Engineer: The target is a PadR family transcriptional regulator from Knoellia sinensis: MREDRQSQWLKGVLDLAVLAALSREESAYGYTLMASLGEFGFEGIKGGTIYPLLGRLEDEGLVKSEWVTGDAGPPRKYFWLTAAGRAELDAGRDGWRTFSQSMTTALEG

The starting binder is a nanobody: QVQLVESGGGLVQVGGSLRLSCVVSGSISSTYDIGWYRQAPGKRREMVADIDPDGIRYYAGSVKGRFTISRDNAKKTSYLQMNNVKPEDTGVYYCRLLSKGVYWGQGTQVTVSS

Computed backbone of the complex, before any changes:
């Protein structure tokens, strides 16, 4: 209900937040991405949400990935932005600035 | 406030060795990832090696078998031992720490010459 509001807003912008986190980390895996999202204030995002999203972004050509084998543990998948991903982040940043400004004006005048 | 300071960069001959150090200062959680990344001119900053809180080490394929990452939690320091260096290892090497945030050092230049 009302606690759903933030969750609904996040669904609309999580793609953009992930692209932003990847831009800052330069090369990230799931744990570091979830930590970066927490730094943005988006806590509690689980691997079950983040990994399908990353797969979709890779299918769209916005990110790439590579498996890296650990010396004693399971392999780890690293992600980074493509040129198209950086362009999408730039466009999304501009669009969000406009959208958020309009919404703030509507709510406060 | 968390700061990362790299040291140990410089000029090294092909086939030689170099050891980089990253000292972490400030208040951080005792649980953190720390790693080494490098950037050659015109290229993206790429992962070289990471070591997680459990001590599991990850290496890029291009350096596996030649580089060794380690950490000393008591000194809050990470080391990157670079052996048998190649020209493609030239670049600025950055220390990255992940805790409740992402922190980068200022970088240290490594130049491999023949």
């Amino acid at each position: 209900m009302r606690e759903d509001r933030q969750s609904q807003w996040l669904k609309g912008v999580l793609d953009l937040a992930v692209l932003a986190a990847l831009s800052r980390e330069e090369s990230a895996y799931g744990y570091t991405l979830m930590a970066s999202l927490g730094e943005f204030g988006f806590e509690g995002i689980k691997g079950g949400t983040i990994y399908p999203l990353l797969g979709r972004l890779e299918d769209e050509g916005l990110v790439k990935s590579e498996w890296v084998t650990g010396d004693a543990g399971p392999p780890r998948k690293y992600f980074w932005l493509t040129a198209a991903g950086r362009a999408e982040l730039d466009a999304g940043r501009d669009g969000w600035r406009t959208f958020s400004q309009s919404m703030t004006t509507a709510l406060e005048g | 406030q968390v700061q990362l300071v790299e040291s140990g960069g410089g000029l090294v001959q092909v086939g030689g060795s170099l050891r980089l150090s990253c000292v972490v200062s400030g208040s951080i959680s005792s649980t953190y990832d720390i790693g080494w990344y490098r950037q050659a001119p015109g290229k993206r900053r790429e992962m070289v090696a990471d070591i997680d809180p459990d001590g599991i080490r990850y290496y890029a394929g291009s350096v596996k078998g030649r580089f060794t990452i380690s950490r000393d939690n008591a000194k809050k320091t990470s080391y990157l031992q670079m052996n048998n260096v190649k020209p493609e290892d030239t670049g600025v090497y950055y220390c990255r720490l992940l805790s409740k945030g992402v922190y980068w050092g200022q970088g240290t230049q490594v130049t491999v010459s023949s």

How does it sit on the target?

Analyst: Every structure and outcome here is a computed prediction, with no measurement behind it. Numbering is sequential along each chain, not by an antibody scheme.

In the binder's CDR2, Arg57 forms backbone hydrogen bonds and a salt bridge with target Asp71, while Tyr58 lies against target Val68, Thr69, Gly70 and Arg76. Binder Asp33 and Asp50 hydrogen-bond to target Tyr29 and Tyr78, respectively. In CDR3, Arg96 pairs with target Glu25, and Leu98 rests on a target helix. Framework residues Arg44, Arg45, Met47 and Trp104 extend the interface.

Engineer: Is Leu98Glu a gain or a loss for binding?

Analyst: A predicted loss. Leucine contacts target Thr32 and Ala35, whereas the glutamate variant cannot be placed with confidence. A negative charge may be unwelcome on this uncharged patch.

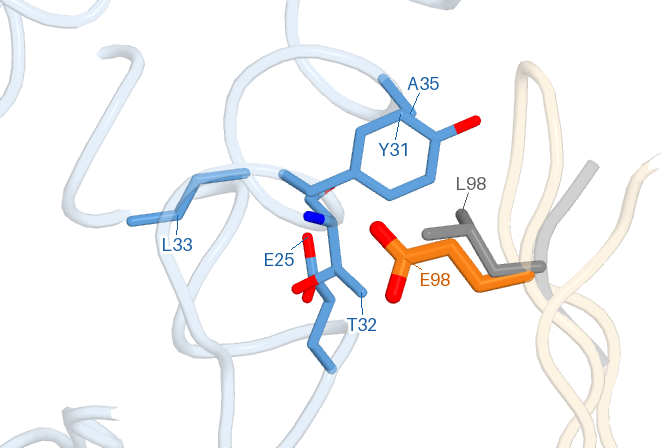
Leu98Glu overlaid on the earlier pose near target Thr32 and Ala35, with the old side chain gray, the new one orange and target residues blue. Each close-up shows one of several predicted models, with close polar atoms joined by dashes; the description keeps to bonds found in a majority of the models.

Engineer: After Ile56Tyr+Val102Gln, does the nanobody bind more or less avidly?

Analyst: Less avidly, the prediction says. Ile56 in CDR2 only grazes the target's Gly70 to Gly73 loop, and Val102 in CDR3 leans on target Glu25. No reliable pose emerges to show which change is responsible.

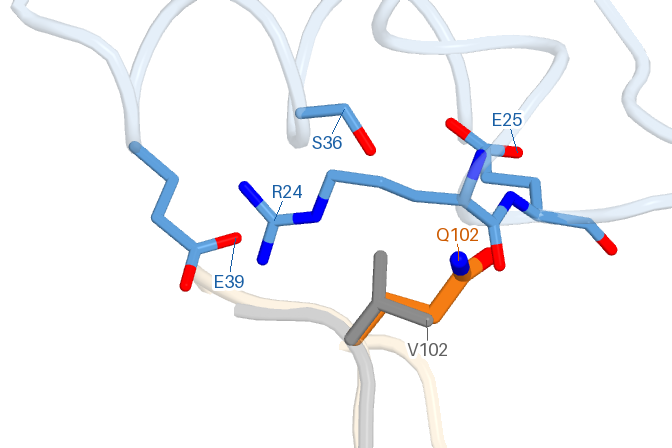
Val102Gln overlaid on the earlier pose near target Arg24, Glu25 and Glu39.

Engineer: I need something at least as good as the working design. Does Tyr58Leu+Lys100Glu clear that bar?

Analyst: No, it is predicted to fall short, and its placement is uncertain. Leucine may cover less of the target than Tyr58's ring does, while CDR3 position 100 turns negative near target Glu39. Either could hurt.

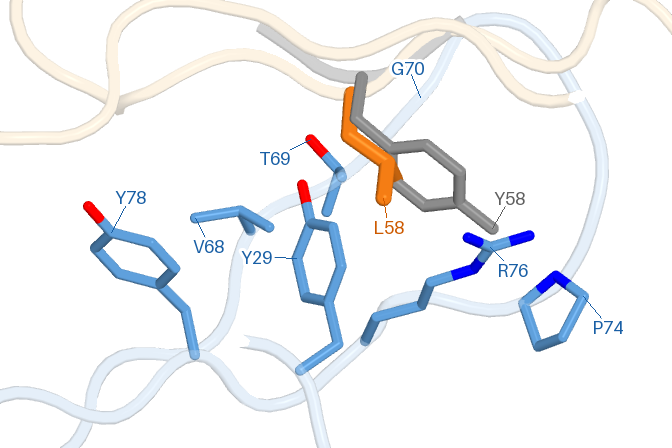
Tyr58Leu with target Val68, Thr69, Gly70 and Arg76.

Engineer: Asp33Tyr+Tyr59Val: good idea or bad idea for binding?

Analyst: Good idea: predicted affinity rises, and this becomes the working design. In CDR1, position 33 trades its hydrogen bond to target Tyr29 for packing against Tyr29, Tyr31 and Thr32. Binder Tyr37 also gains contact with target Glu26, while CDR2 position 59 stays peripheral. A ring plausibly suits that aromatic patch, but the trial does not separate the changes.

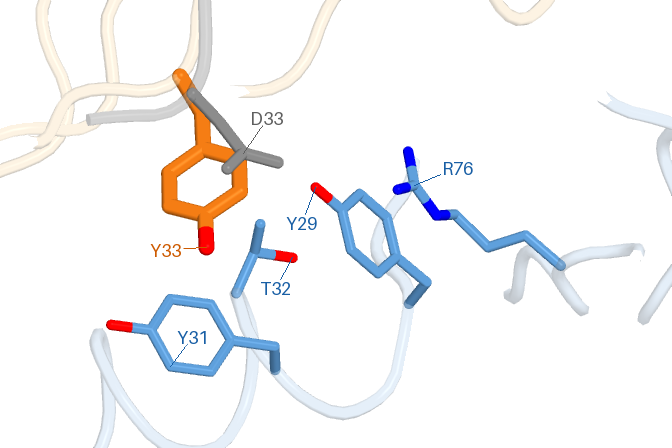
Asp33Tyr with target Tyr29, Tyr31 and Thr32.

Engineer: Tighter or looser binding after Ile56Val+Tyr58Arg?

Analyst: Far looser in the prediction, with no dependable pose. Binder Ile56 makes little contact, but Tyr58 packs broadly and hydrogen-bonds to the backbone of target Pro74. Arginine removes that ring and could bring positive charge close to target Arg76.

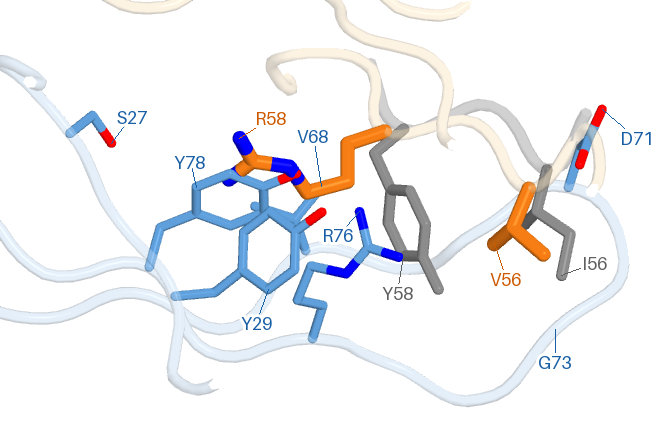
Ile56Val+Tyr58Arg overlaid on the earlier pose near target Val68, Asp71 and Arg76.

Engineer: Does Tyr33Asn+Leu98Ser compromise binding relative to the working design?

Analyst: No, predicted binding is about equal, so the working design stays. Asn33 replaces ring packing with a hydrogen bond to target Tyr29, and Ser98 still touches target Thr32. Framework contacts with target Glu26 and Val68 disappear, yet this small, neutral pair seems tolerated.

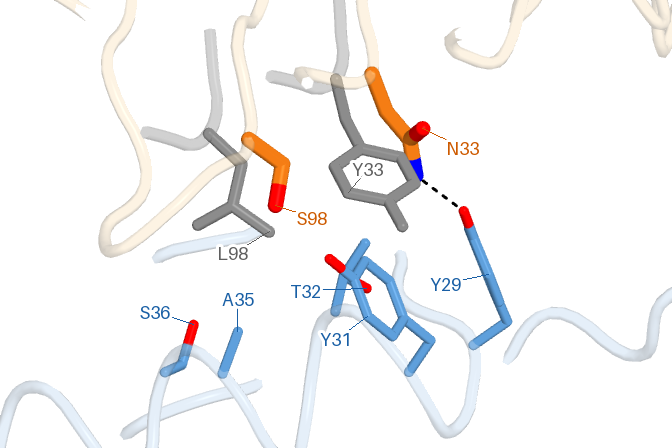
Tyr33Asn+Leu98Ser with target Tyr29, Tyr31, Thr32 and Ala35.

Engineer: Is Ile56Pro a gain or a loss?

Analyst: A large predicted loss, leaving no trustworthy pose. Ile56 merely brushes target Asp71 and Ala72, so its contacts don't explain this. Proline restricts the backbone and may distort CDR2 just before Arg57 and Tyr58.

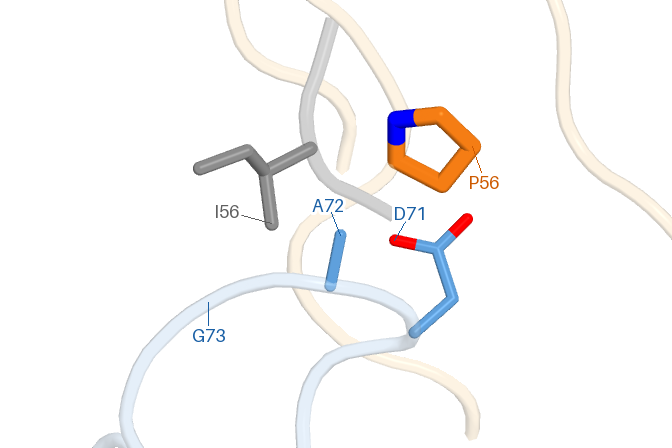
Ile56Pro overlaid on the earlier pose near target Asp71, Ala72 and Gly73.

Engineer: With Tyr58Val+Arg96Asp, is binding more or less avid?

Analyst: Much less avid, as modelled, and the binder's position is unresolved. Valine lacks Tyr58's reach and hydroxyl. Arg96 bonds to the backbone of target Glu25 and Ser27 and pairs with Glu25's charge, which aspartate would probably repel. Both changes are suspects.

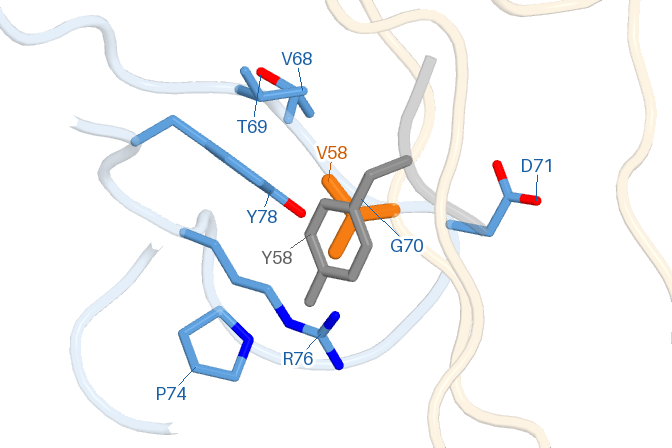
Tyr58Val with target Val68, Pro74, Arg76 and Tyr78.

Engineer: Does Leu98Phe at least match the working design?

Analyst: Yes, it is predicted to surpass it by far, and it is carried forward. Where leucine touches only target Thr32, phenylalanine spans Tyr31, Thr32 and Ala35. Binder Arg44 gains a hydrogen bond to target Ser27, although binder Tyr33 and Met47 lose some packing. This change stands alone, and the likely reason is that a broad ring covers the helix better.

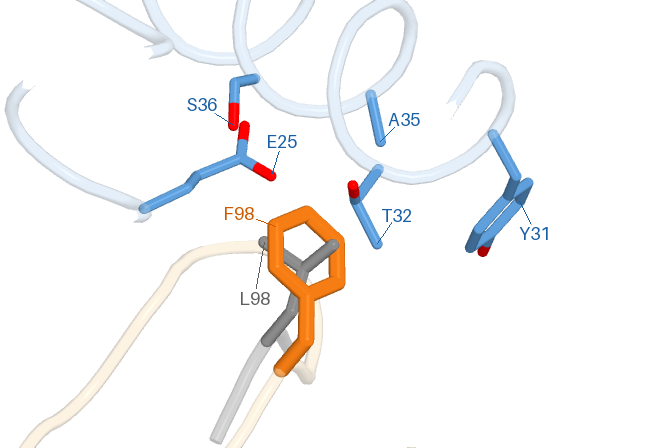
Leu98Phe with target Tyr31, Thr32, Ala35 and Ser36.

Engineer: Is Arg57Tyr+Tyr58Ser a good or bad idea?

Analyst: Bad idea: computed binding drops sharply, and no convincing pose appears. Tyrosine cannot supply Arg57's salt bridge to target Asp71, and serine is probably too small to replace Tyr58's packing. Their shares of the loss are unknown.

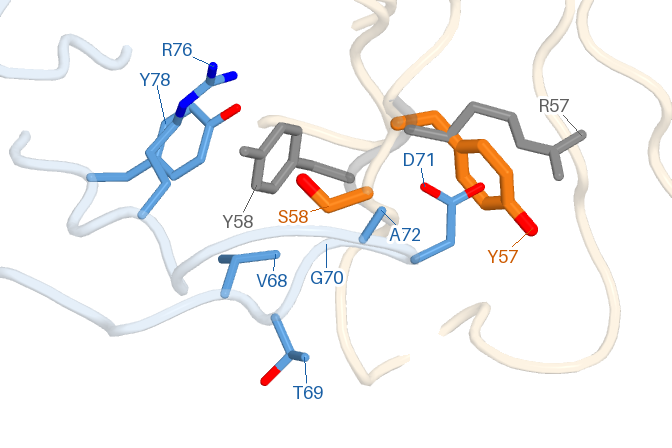
Arg57Tyr+Tyr58Ser overlaid on the earlier pose near target Val68, Asp71 and Arg76.

Engineer: Tighter or looser after Val59Tyr?

Analyst: Neither, really, by prediction, so Val59 stays. Both residues just skim target Val68, and binder Tyr37 loses a hydrogen bond to the backbone of target Ser27 without evident cost. This reversal hints that Asp33Tyr drives the earlier paired gain.

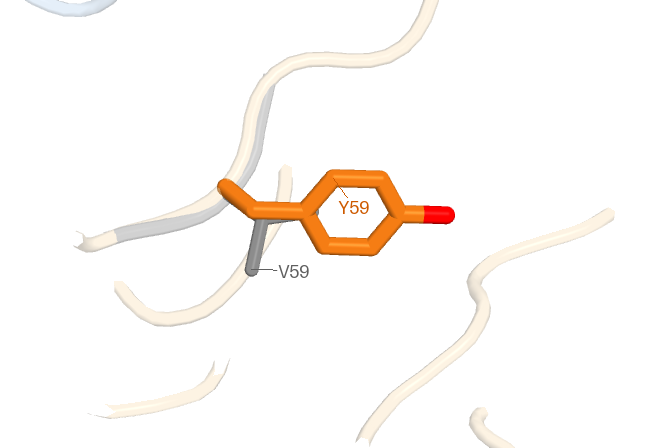
Val59Tyr, with no target residue close enough to draw.

Engineer: Does Tyr33Trp+Arg57Ser compromise binding?

Analyst: Yes, severely, in the prediction. Trp33 keeps contact with target Tyr31 and adds a hydrogen bond to Tyr29. Ser57 still hydrogen-bonds to target Asp71, but the salt bridge goes. Elsewhere, binder Arg44, Ile56 and Trp104 lose contacts while Met47 and Tyr58 gain some. The missing charge is a plausible cause, though tryptophan's bulk could contribute.

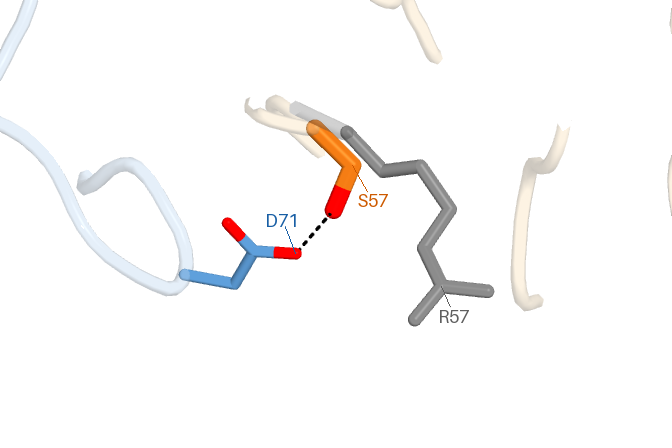
Arg57Ser with target Asp71.

Engineer: Would you call Arg96Lys+Val102Leu a gain or a loss?

Analyst: A predicted gain, and both changes join the working design. Lys96 keeps the hydrogen bonds to the backbone of target Glu25 and Ser27, and restores packing and a salt bridge with Glu25 that arginine lacks in the preceding design. Leu102 still rests on target Arg24 and Glu25, and its backbone now bonds to Glu39.

Binder Asp50 also gains a salt bridge with target Arg76, while binder Tyr33 shifts its packing and Arg44 loses its bond to target Ser27. CDR3 may be seating better, but neither change can take sole credit.

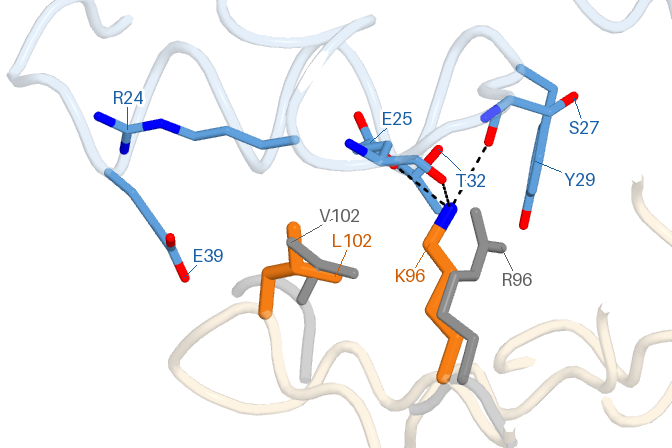
Arg96Lys+Val102Leu with target Arg24, Glu25, Ser27 and Glu39.

Engineer: After Lys96Arg+Gly101Pro, does it bind more or less avidly?

Analyst: Far less avidly, as computed, with no settled pose. Arginine at 96 engages target Glu25 in earlier designs, so suspicion falls on proline. Gly101's backbone hydrogen-bonds to target Glu39, and proline both lacks an amide hydrogen and could reshape CDR3.

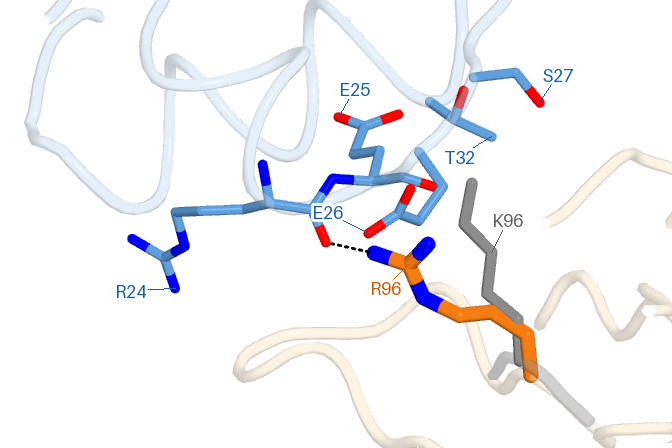
Lys96Arg with target Glu25, Glu26 and Ser27.

Engineer: Does Arg57Trp clear the bar set by the working design?

Analyst: No, it is expected to fall far short. Tryptophan merely lies against target Asp71, giving up the salt bridge and backbone hydrogen bonds. Binder Tyr37, Asp52 and Pro53 lose packing too. Bulk apparently cannot replace polar pairing at this loop.

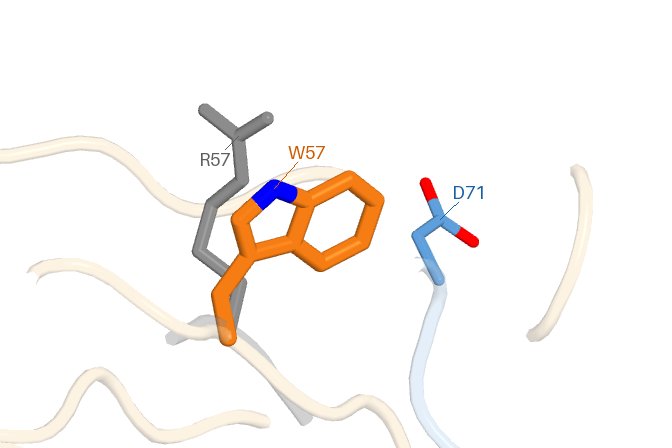
Arg57Trp with target Asp71.

Engineer: Val59Ile: good idea or bad?

Analyst: Neither. Predicted binding holds steady, and valine stays. Both side chains sit at the fringe of target Val68 and Thr69, where an extra carbon seems to add little.

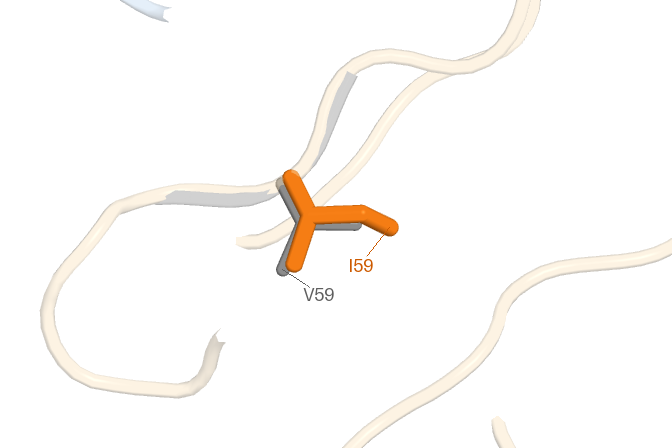
Val59Ile, with no target residue near enough to show.

Engineer: Tighter or looser with Pro53Ile+Arg57Thr?

Analyst: Looser, by prediction, so neither is kept. In CDR2, Ile53 touches target Tyr31 as proline does. Thr57 keeps the backbone bonds to target Asp71 but loses the salt bridge, and binder Asp52 stops packing against target Arg76. This again suggests that charge matters at 57, although replacing proline may also alter the loop.

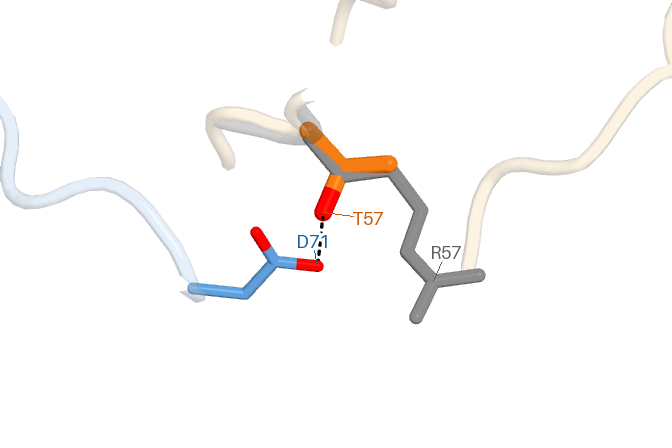
Arg57Thr with target Asp71.

Engineer: Which design is best overall?

Analyst: The one carrying Asp33Tyr+Tyr59Val+Arg96Lys+Leu98Phe+Val102Leu, predicted to bind far better than the start, with a confidently modelled interface: QVQLVESGGGLVQVGGSLRLSCVVSGSISSTYYIGWYRQAPGKRREMVADIDPDGIRYVAGSVKGRFTISRDNAKKTSYLQMNNVKPEDTGVYYCKLFSKGLYWGQGTQVTVSS

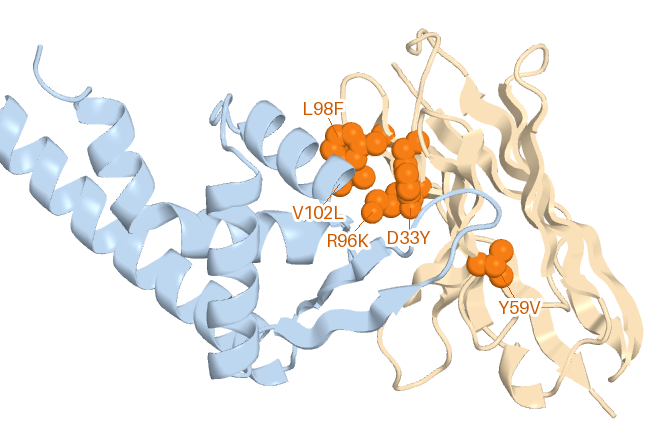
The whole final complex, with the target pale blue, the binder pale orange and side chains that differ from the start as orange spheres.

Engineer: What does this target want from a binder?

Analyst: The predictions favor phenylalanine at binder position 98, covering the target helix around Thr32 and Ala35. They favor positive charges facing target acids: Arg57 at Asp71, and Lys96, introduced together with Leu102, at Glu25. They also support keeping binder Tyr58 against the target's Val68 to Arg76 stretch, since every variant replacing it fares worse, though each carries a second change.

Binder Tyr33 appears to suit the patch around target Tyr29, with asparagine tolerated alongside Ser98. Binder Asp50 and Asp52 pair with target Arg76, and framework Tyr37 and Trp104 meet target Arg24 to Ser27, although no trial varies them. Position 59 accepts valine, isoleucine or tyrosine.

The predictions argue against losing the charge at 57, putting glutamate at 98 or placing proline at 56. From paired changes, and so less certainly, they also disfavor aspartate at 96 and proline at 101.